Biochemist: The target is an HTH marR-type domain-containing protein from Halobacteria.

Target sequence: MSATEPDSEADSPDPNESLTELPPSSKLVYKVIEYEGSMTQEEIAAESRLCARTVRYALGKLEDAGLVTSRVHLEDARQSKYQLAD

Starting nanobody: QVQLVESGGGLVQPGGSLRLSCAASGFLVSDYMMTWVRQAPGKGPEWIADIVLRFPFFRDDSTKGRFTISRDNAKNTLYLQMTSLKPEDTALYYCTAQDYQTPEDGGGPDYRGPGTQVTVSS

Folding the sequences together gives this model.
């Protein structure tokens, strides 16, 4: 038996290829998070200069594509922090 | 009247460098996602890089270390600096512009230039 684990890179989505199919707002939000690190929706809106509705839409697309994940904000549980998926 | 015009292509030896320009008129490059795309003969278009606001984004690691995207808002011009050119970089290079402020399901770029030819050969 040859283990077929050798190609986990082939099983993992290439973030650049996944991003090419996404709307421009999603690409921008991804780059903002990549540059700044973990961010709330409000912080993303400020850095991207997108309105809140567009930020939510973009994050939805990114989460659906497996490119970002969220966690509860440690200092304000009403908010989530978003970061690039590992 | 909207126009994108690329320049700076040409014939270059392997290992050489070129700087492509994409001059825009009729709109501000700062308001759009600006993109470089290339298309080799007989192949589909290949996205290379985007820039939105101050954030560059590159599609392929094989070009990421060799190509740099930038723009000069005062000259309303997008640039692609290419180094360490290889024969496989031979293609028609063109720029596109697409609105990024509103969500869209996709529909492609709003504007596209006619392109400038890059040929990497001995």
């Amino acid at each position: 038996m040859s283990a077929t684990e050798p190609d986990s890179e082939a099983d993992s989505p290439d973030p650049n290829e996944s991003l090419t199919e996404l709307p421009p707002s999603s690409k921008l939000v991804y780059k903002v998070i990549e540059y700044e690190g973990s961010m709330t929706q409000e912080e993303i809106a400020a850095e991207s200069r997108l309105c809140a509705r567009t930020v939510r839409y973009a994050l939805g697309k990114l989460e659906d594509a497996g490119l970002v994940t969220s966690r509860v904000h440690l200092e304000d549980a009403r908010q989530s922090k978003y970061q690039l998926a590992d | 009247q909207v126009q994108l015009v690329e320049s700076g292509g040409g014939l270059v030896q392997p290992g050489g460098s070129l700087r492509l320009s994409c001059a825009a008129s009729g709109f501000l490059v700062s308001d759009y996602m600006m993109t470089w795309v290339r298309q080799a003969p007989g192949k589909g278009p290949e996205w290379i890089a985007d820039i939105v606001l101050r954030f560059p984004f590159f599609r392929d690691d094989s070009t990421k270390g060799r190509f740099t995207i930038s723009r000069d808002n005062a000259k309303n011009t997008l640039y692609l600096q290419m180094t360490s050119l290889k024969p496989e970089d031979t293609a028609l290079y063109y720029c596109t512009a697409q609105d990024y402020q509103t969500p869209e399901d996709g529909g492609g770029p709003d504007y596209r230039g006619p392109g400038t030819q890059v040929t990497v050969s001995s």

All structures and outcomes here are computed, with nothing measured in a lab.

What happens in the first trial, with D99W and E104D in CDR3, numbering sequentially along each chain?

Structural biologist: Predicted binding is improved, and this design becomes the parent. Binder position 99 only grazes target Pro24, as either aspartate or tryptophan. Glu104 has no lasting contact, whereas Asp104 hydrogen-bonds through its backbone to target Tyr57. Meanwhile, binder Arg54 loses its salt bridge to target Glu47. The new bond may contribute, but neither mutation can be credited alone.

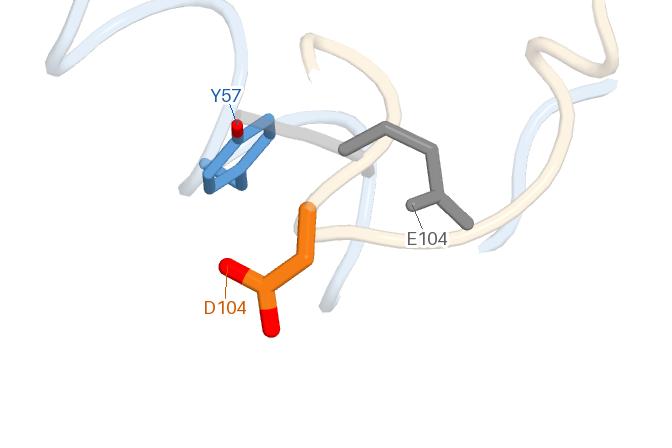
E104D beside target Tyr57, with the old side chain gray, the new one orange and the target blue. Only one of the repeated predictions is pictured each time, with dashes for its possible hydrogen bonds; only those that persist from model to model count as bonds in the text.

Biochemist: What about G106Y, also in CDR3?

Structural biologist: Computed binding goes down sharply, so glycine stays. Gly106 brushes target Pro23 and Tyr57, while tyrosine finds no stable partner. The loop may need glycine's small size or backbone freedom.

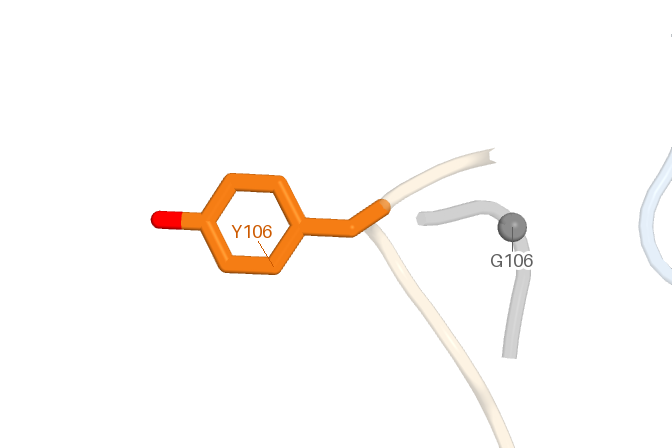
G106Y, with the old binder laid onto the new pose.

Biochemist: And T102E in the same loop?

Structural biologist: It is expected to hurt and is dropped. Both residues merely skim target Thr54, but binder Asp105 loses its packing against target Pro23 and its hydrogen bonds to Ser25. The cost seems to arise further along the loop.

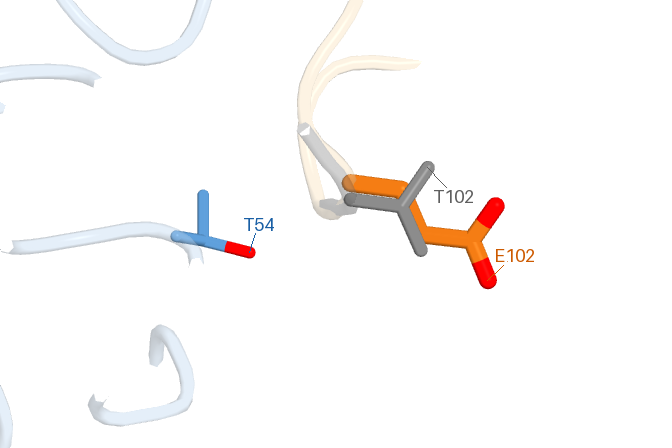
T102E with target Thr54.

Biochemist: How does F57L in CDR2 fare?

Structural biologist: Predicted binding is reduced, and the parent stands. Leucine, like phenylalanine, rests against target Leu19, Lys27 and Lys31. Binder Arg54 regains target Glu47, but CDR3 loses packing against target Arg53 and Pro24 and a hydrogen bond to the Ser25 backbone. Those losses may outweigh the gains.

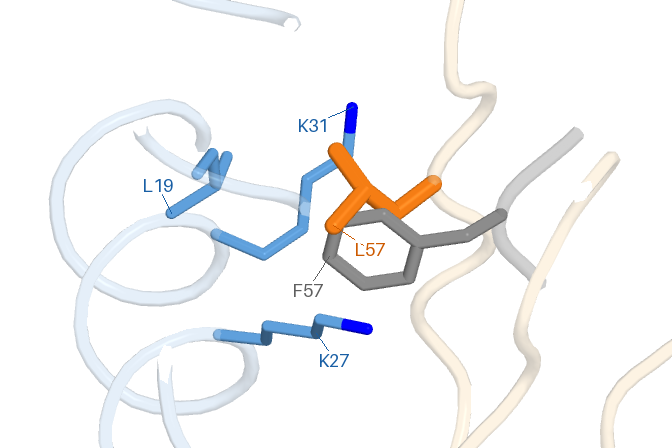
F57L with target Leu19, Lys27 and Lys31.

Biochemist: What does Y100N do in CDR3?

Structural biologist: It is predicted to diminish binding greatly, so tyrosine stays. Its ring lies against target Pro24, Leu28 and Leu50, a nonpolar patch. The small, polar asparagine hardly reaches Ser25, Leu50 and Thr54 on the target. Binder Gln101 finds new hydrogen bonds, but Pro103 and Asp104 lose contacts, suggesting that the ring also positions the loop.

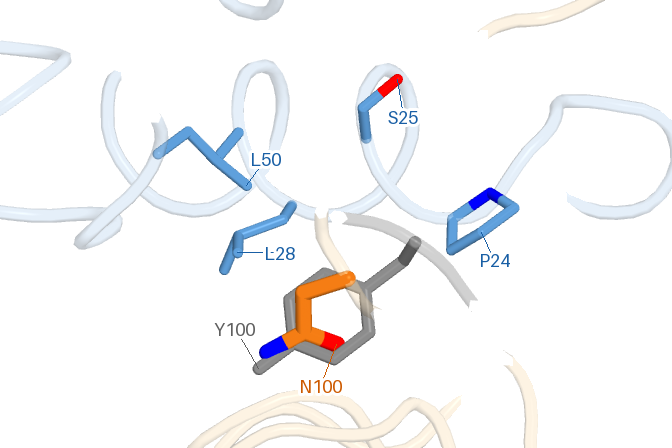
Y100N with target Pro24, Ser25, Leu28 and Leu50.

Biochemist: And Q101V next door?

Structural biologist: Computed binding goes far down, and the mutation is discarded. Gln101 leans on target Leu50, and its backbone hydrogen-bonds to target Thr54. The valine design cannot be placed reliably, so its contacts offer no explanation.

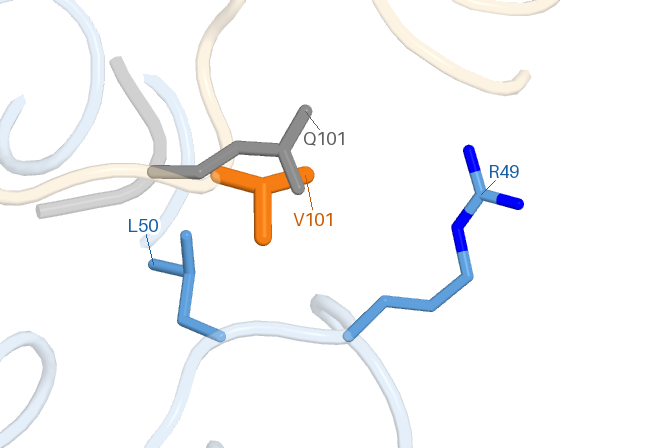
Q101V with target Arg49 and Leu50.

Biochemist: Back in CDR2, what comes of F57W?

Structural biologist: It is predicted to diminish binding and is not kept. The larger ring retains target Leu19 and Lys31 and reaches Asn16 and Thr20, but leaves Lys27. Binder Arg54 gains salt bridges, while CDR3 loses contacts with target Arg53, Thr54 and Tyr57. The extra bulk may shift how the nanobody sits.

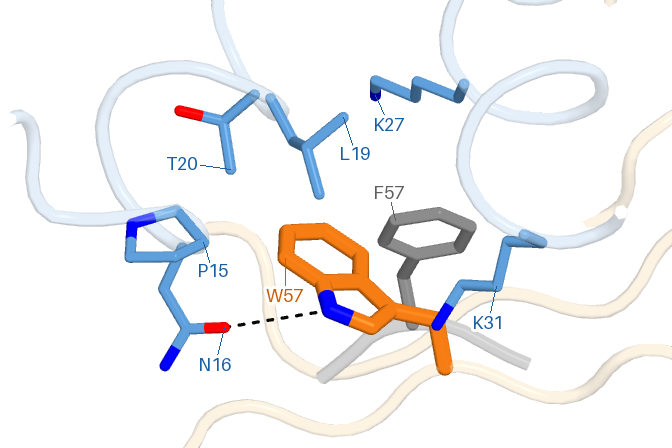
F57W with target Asn16, Leu19, Thr20, Lys27 and Lys31.

Biochemist: What about V52I in that loop?

Structural biologist: It is predicted to boost binding, giving a new parent. Valine touches target Leu28; isoleucine keeps that contact and reaches Pro24 too. Its extra carbon plausibly fills space over the nonpolar patch that binder Tyr100 also covers.

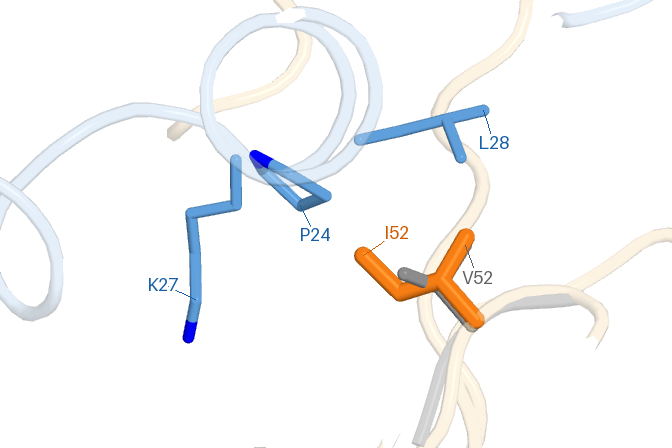
V52I with target Pro24, Lys27 and Leu28.

Biochemist: How does the trial of Y100M turn out?

Structural biologist: Predicted binding is greatly reduced, so the parent remains. Methionine only grazes target Pro24, Leu28 and Leu50, where tyrosine sits snugly, and binder Pro103 and Asp104 lose contacts as they do with asparagine. Hydrophobicity alone apparently cannot replace the broad, rigid ring.

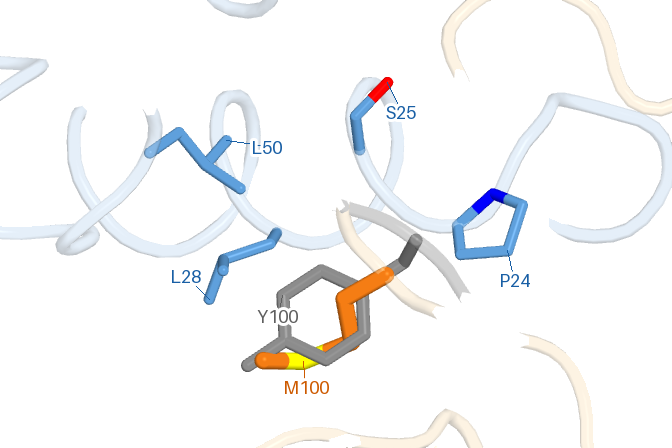
Y100M with target Pro24, Ser25, Leu28 and Leu50.

Biochemist: And Y100K?

Structural biologist: Computed binding goes down steeply, and tyrosine is retained. Lysine trades the ring's packing for a hydrogen bond between its backbone and that of target Ser25. Binder Thr102 gains contacts, but Gln101 and Pro103 let go of target Thr54. A flexible, charged chain probably makes a poor cover for the nonpolar patch.

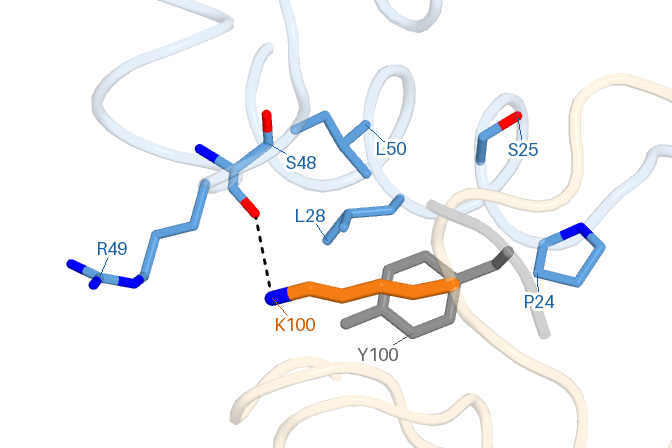
Y100K with target residues including Pro24, Ser25, Leu28 and Leu50.

Biochemist: What does F57I do?

Structural biologist: Computed binding goes up, and the mutation joins the parent. Isoleucine gives up target Leu19 but stays against Lys27 and Lys31, whose long side chains offer nonpolar surface. Its branching near the backbone may suit the site, but the contacts don't explain why it differs from leucine, which was tried before V52I.

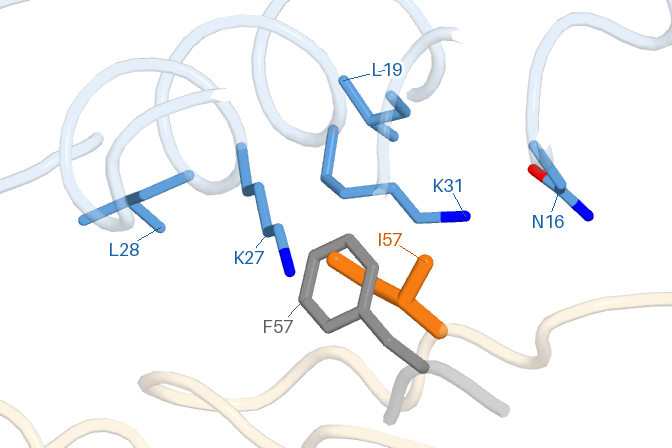
F57I with target Asn16, Leu19, Lys27, Leu28 and Lys31.

Biochemist: What is the effect of Q101L?

Structural biologist: It is expected to hurt, so glutamine stays. Leucine preserves the backbone hydrogen bond to target Thr54 but loses the packing against Leu50. With valine also disfavored, glutamine's longer reach may matter more than added hydrophobicity.

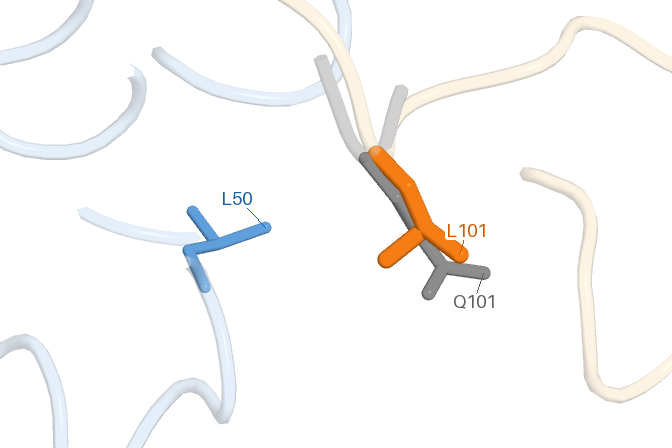
Q101L with target Leu50.

Biochemist: And D104R?

Structural biologist: Predicted binding is reduced, and aspartate is kept. The backbone bond to target Tyr57 survives. However, binder Asp105 leaves target Pro23, Pro24 and the Ser25 backbone, bonding instead to Tyr57 and Lys61. The long, positive arginine may push its neighbor into a less useful position.

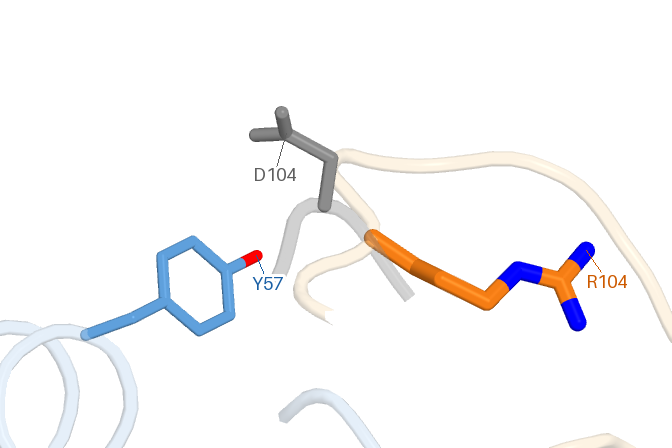
D104R with target Tyr57.

Biochemist: What about M33Y in CDR1 together with Y100W?

Structural biologist: The pair is predicted to diminish binding severely, and neither is adopted. In the parent, Met33 and Tyr100 both lie against target Pro24. Enlarging both might crowd it, but the mutant has no dependable modelled arrangement, and the blame cannot be divided.

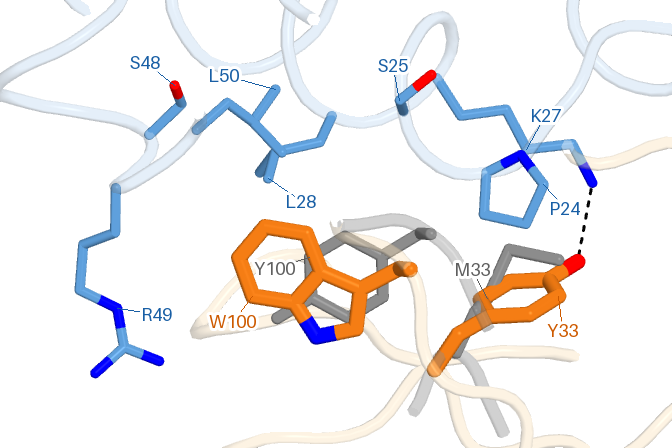
M33Y and Y100W with target residues including Pro24, Lys27, Leu28 and Leu50.

Biochemist: How does F58T in CDR2 fare?

Structural biologist: Predicted binding is essentially unchanged, and the parent keeps phenylalanine. Neither side chain engages the target consistently, which fits that result.

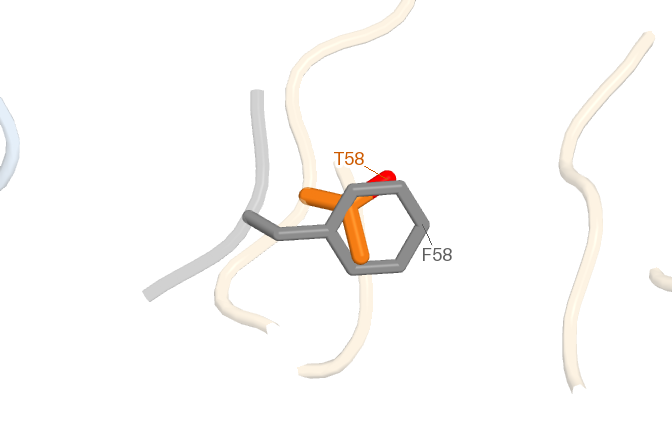
Close-up of F58T.

Biochemist: And R54N in the same loop?

Structural biologist: Computed binding goes down, so arginine stays. In this parent, Arg54 forms a salt bridge with target Glu36. The shorter, neutral asparagine holds no contact, and binder Leu53 also slips off target Ser48. Both charge and reach probably matter.

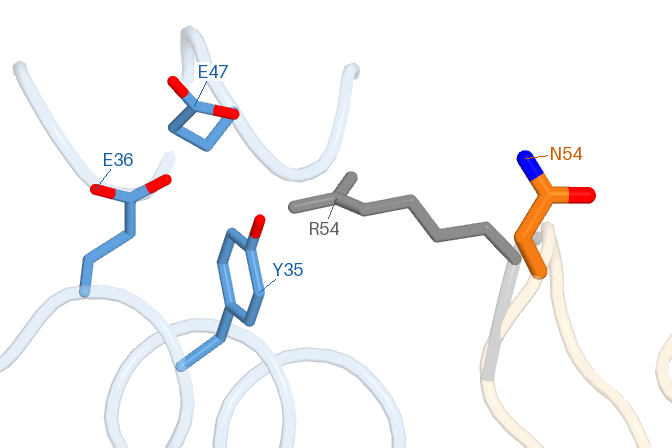
R54N with target Tyr35, Glu36 and Glu47.

Biochemist: Which design is best overall?

Structural biologist: The one carrying V52I, F57I, D99W and E104D. Its predicted binding is greatly improved over the start, and its interface is modelled with confidence.

Final sequence: QVQLVESGGGLVQPGGSLRLSCAASGFLVSDYMMTWVRQAPGKGPEWIADIILRFPIFRDDSTKGRFTISRDNAKNTLYLQMTSLKPEDTALYYCTAQWYQTPDDGGGPDYRGPGTQVTVSS

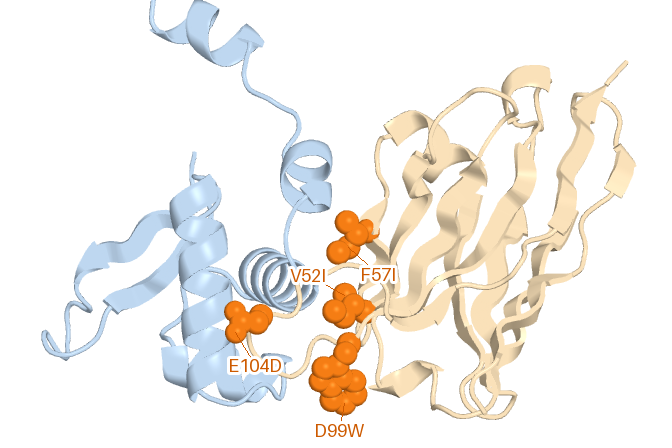
The final complex, with the target pale blue, the binder pale orange and side chains that differ from the start as orange spheres.

Biochemist: What does this target want from a binder?

Structural biologist: The predictions favor close nonpolar cover of target Pro24, Leu28 and Leu50, centered on binder Tyr100 with help from Ile52. In CDR2, they also favor isoleucine at 57 against target Lys27 and Lys31, and a long, positive residue at 54 near target Glu36. Binder Asp50 pairs with target Lys27, and binder Phe55 lies along the target helix from Leu28 to Tyr35, though neither was varied.

In CDR3, they favor glutamine at 101 against target Leu50 and glycine at 106. The preferred loop holds binder Pro103 against target Arg53, Thr54 and Tyr57, the Asp104 backbone bonded to target Tyr57, and Asp105 bonded to target Ser25.

They argue against nonaromatic replacements at binder position 100, valine or leucine at 101, glutamate at 102, arginine at 104, tyrosine at 106, asparagine at 54, and leucine or tryptophan at 57. Several of these gain contacts while loosening CDR3's existing ones, so a mutation is best judged across the whole predicted interface.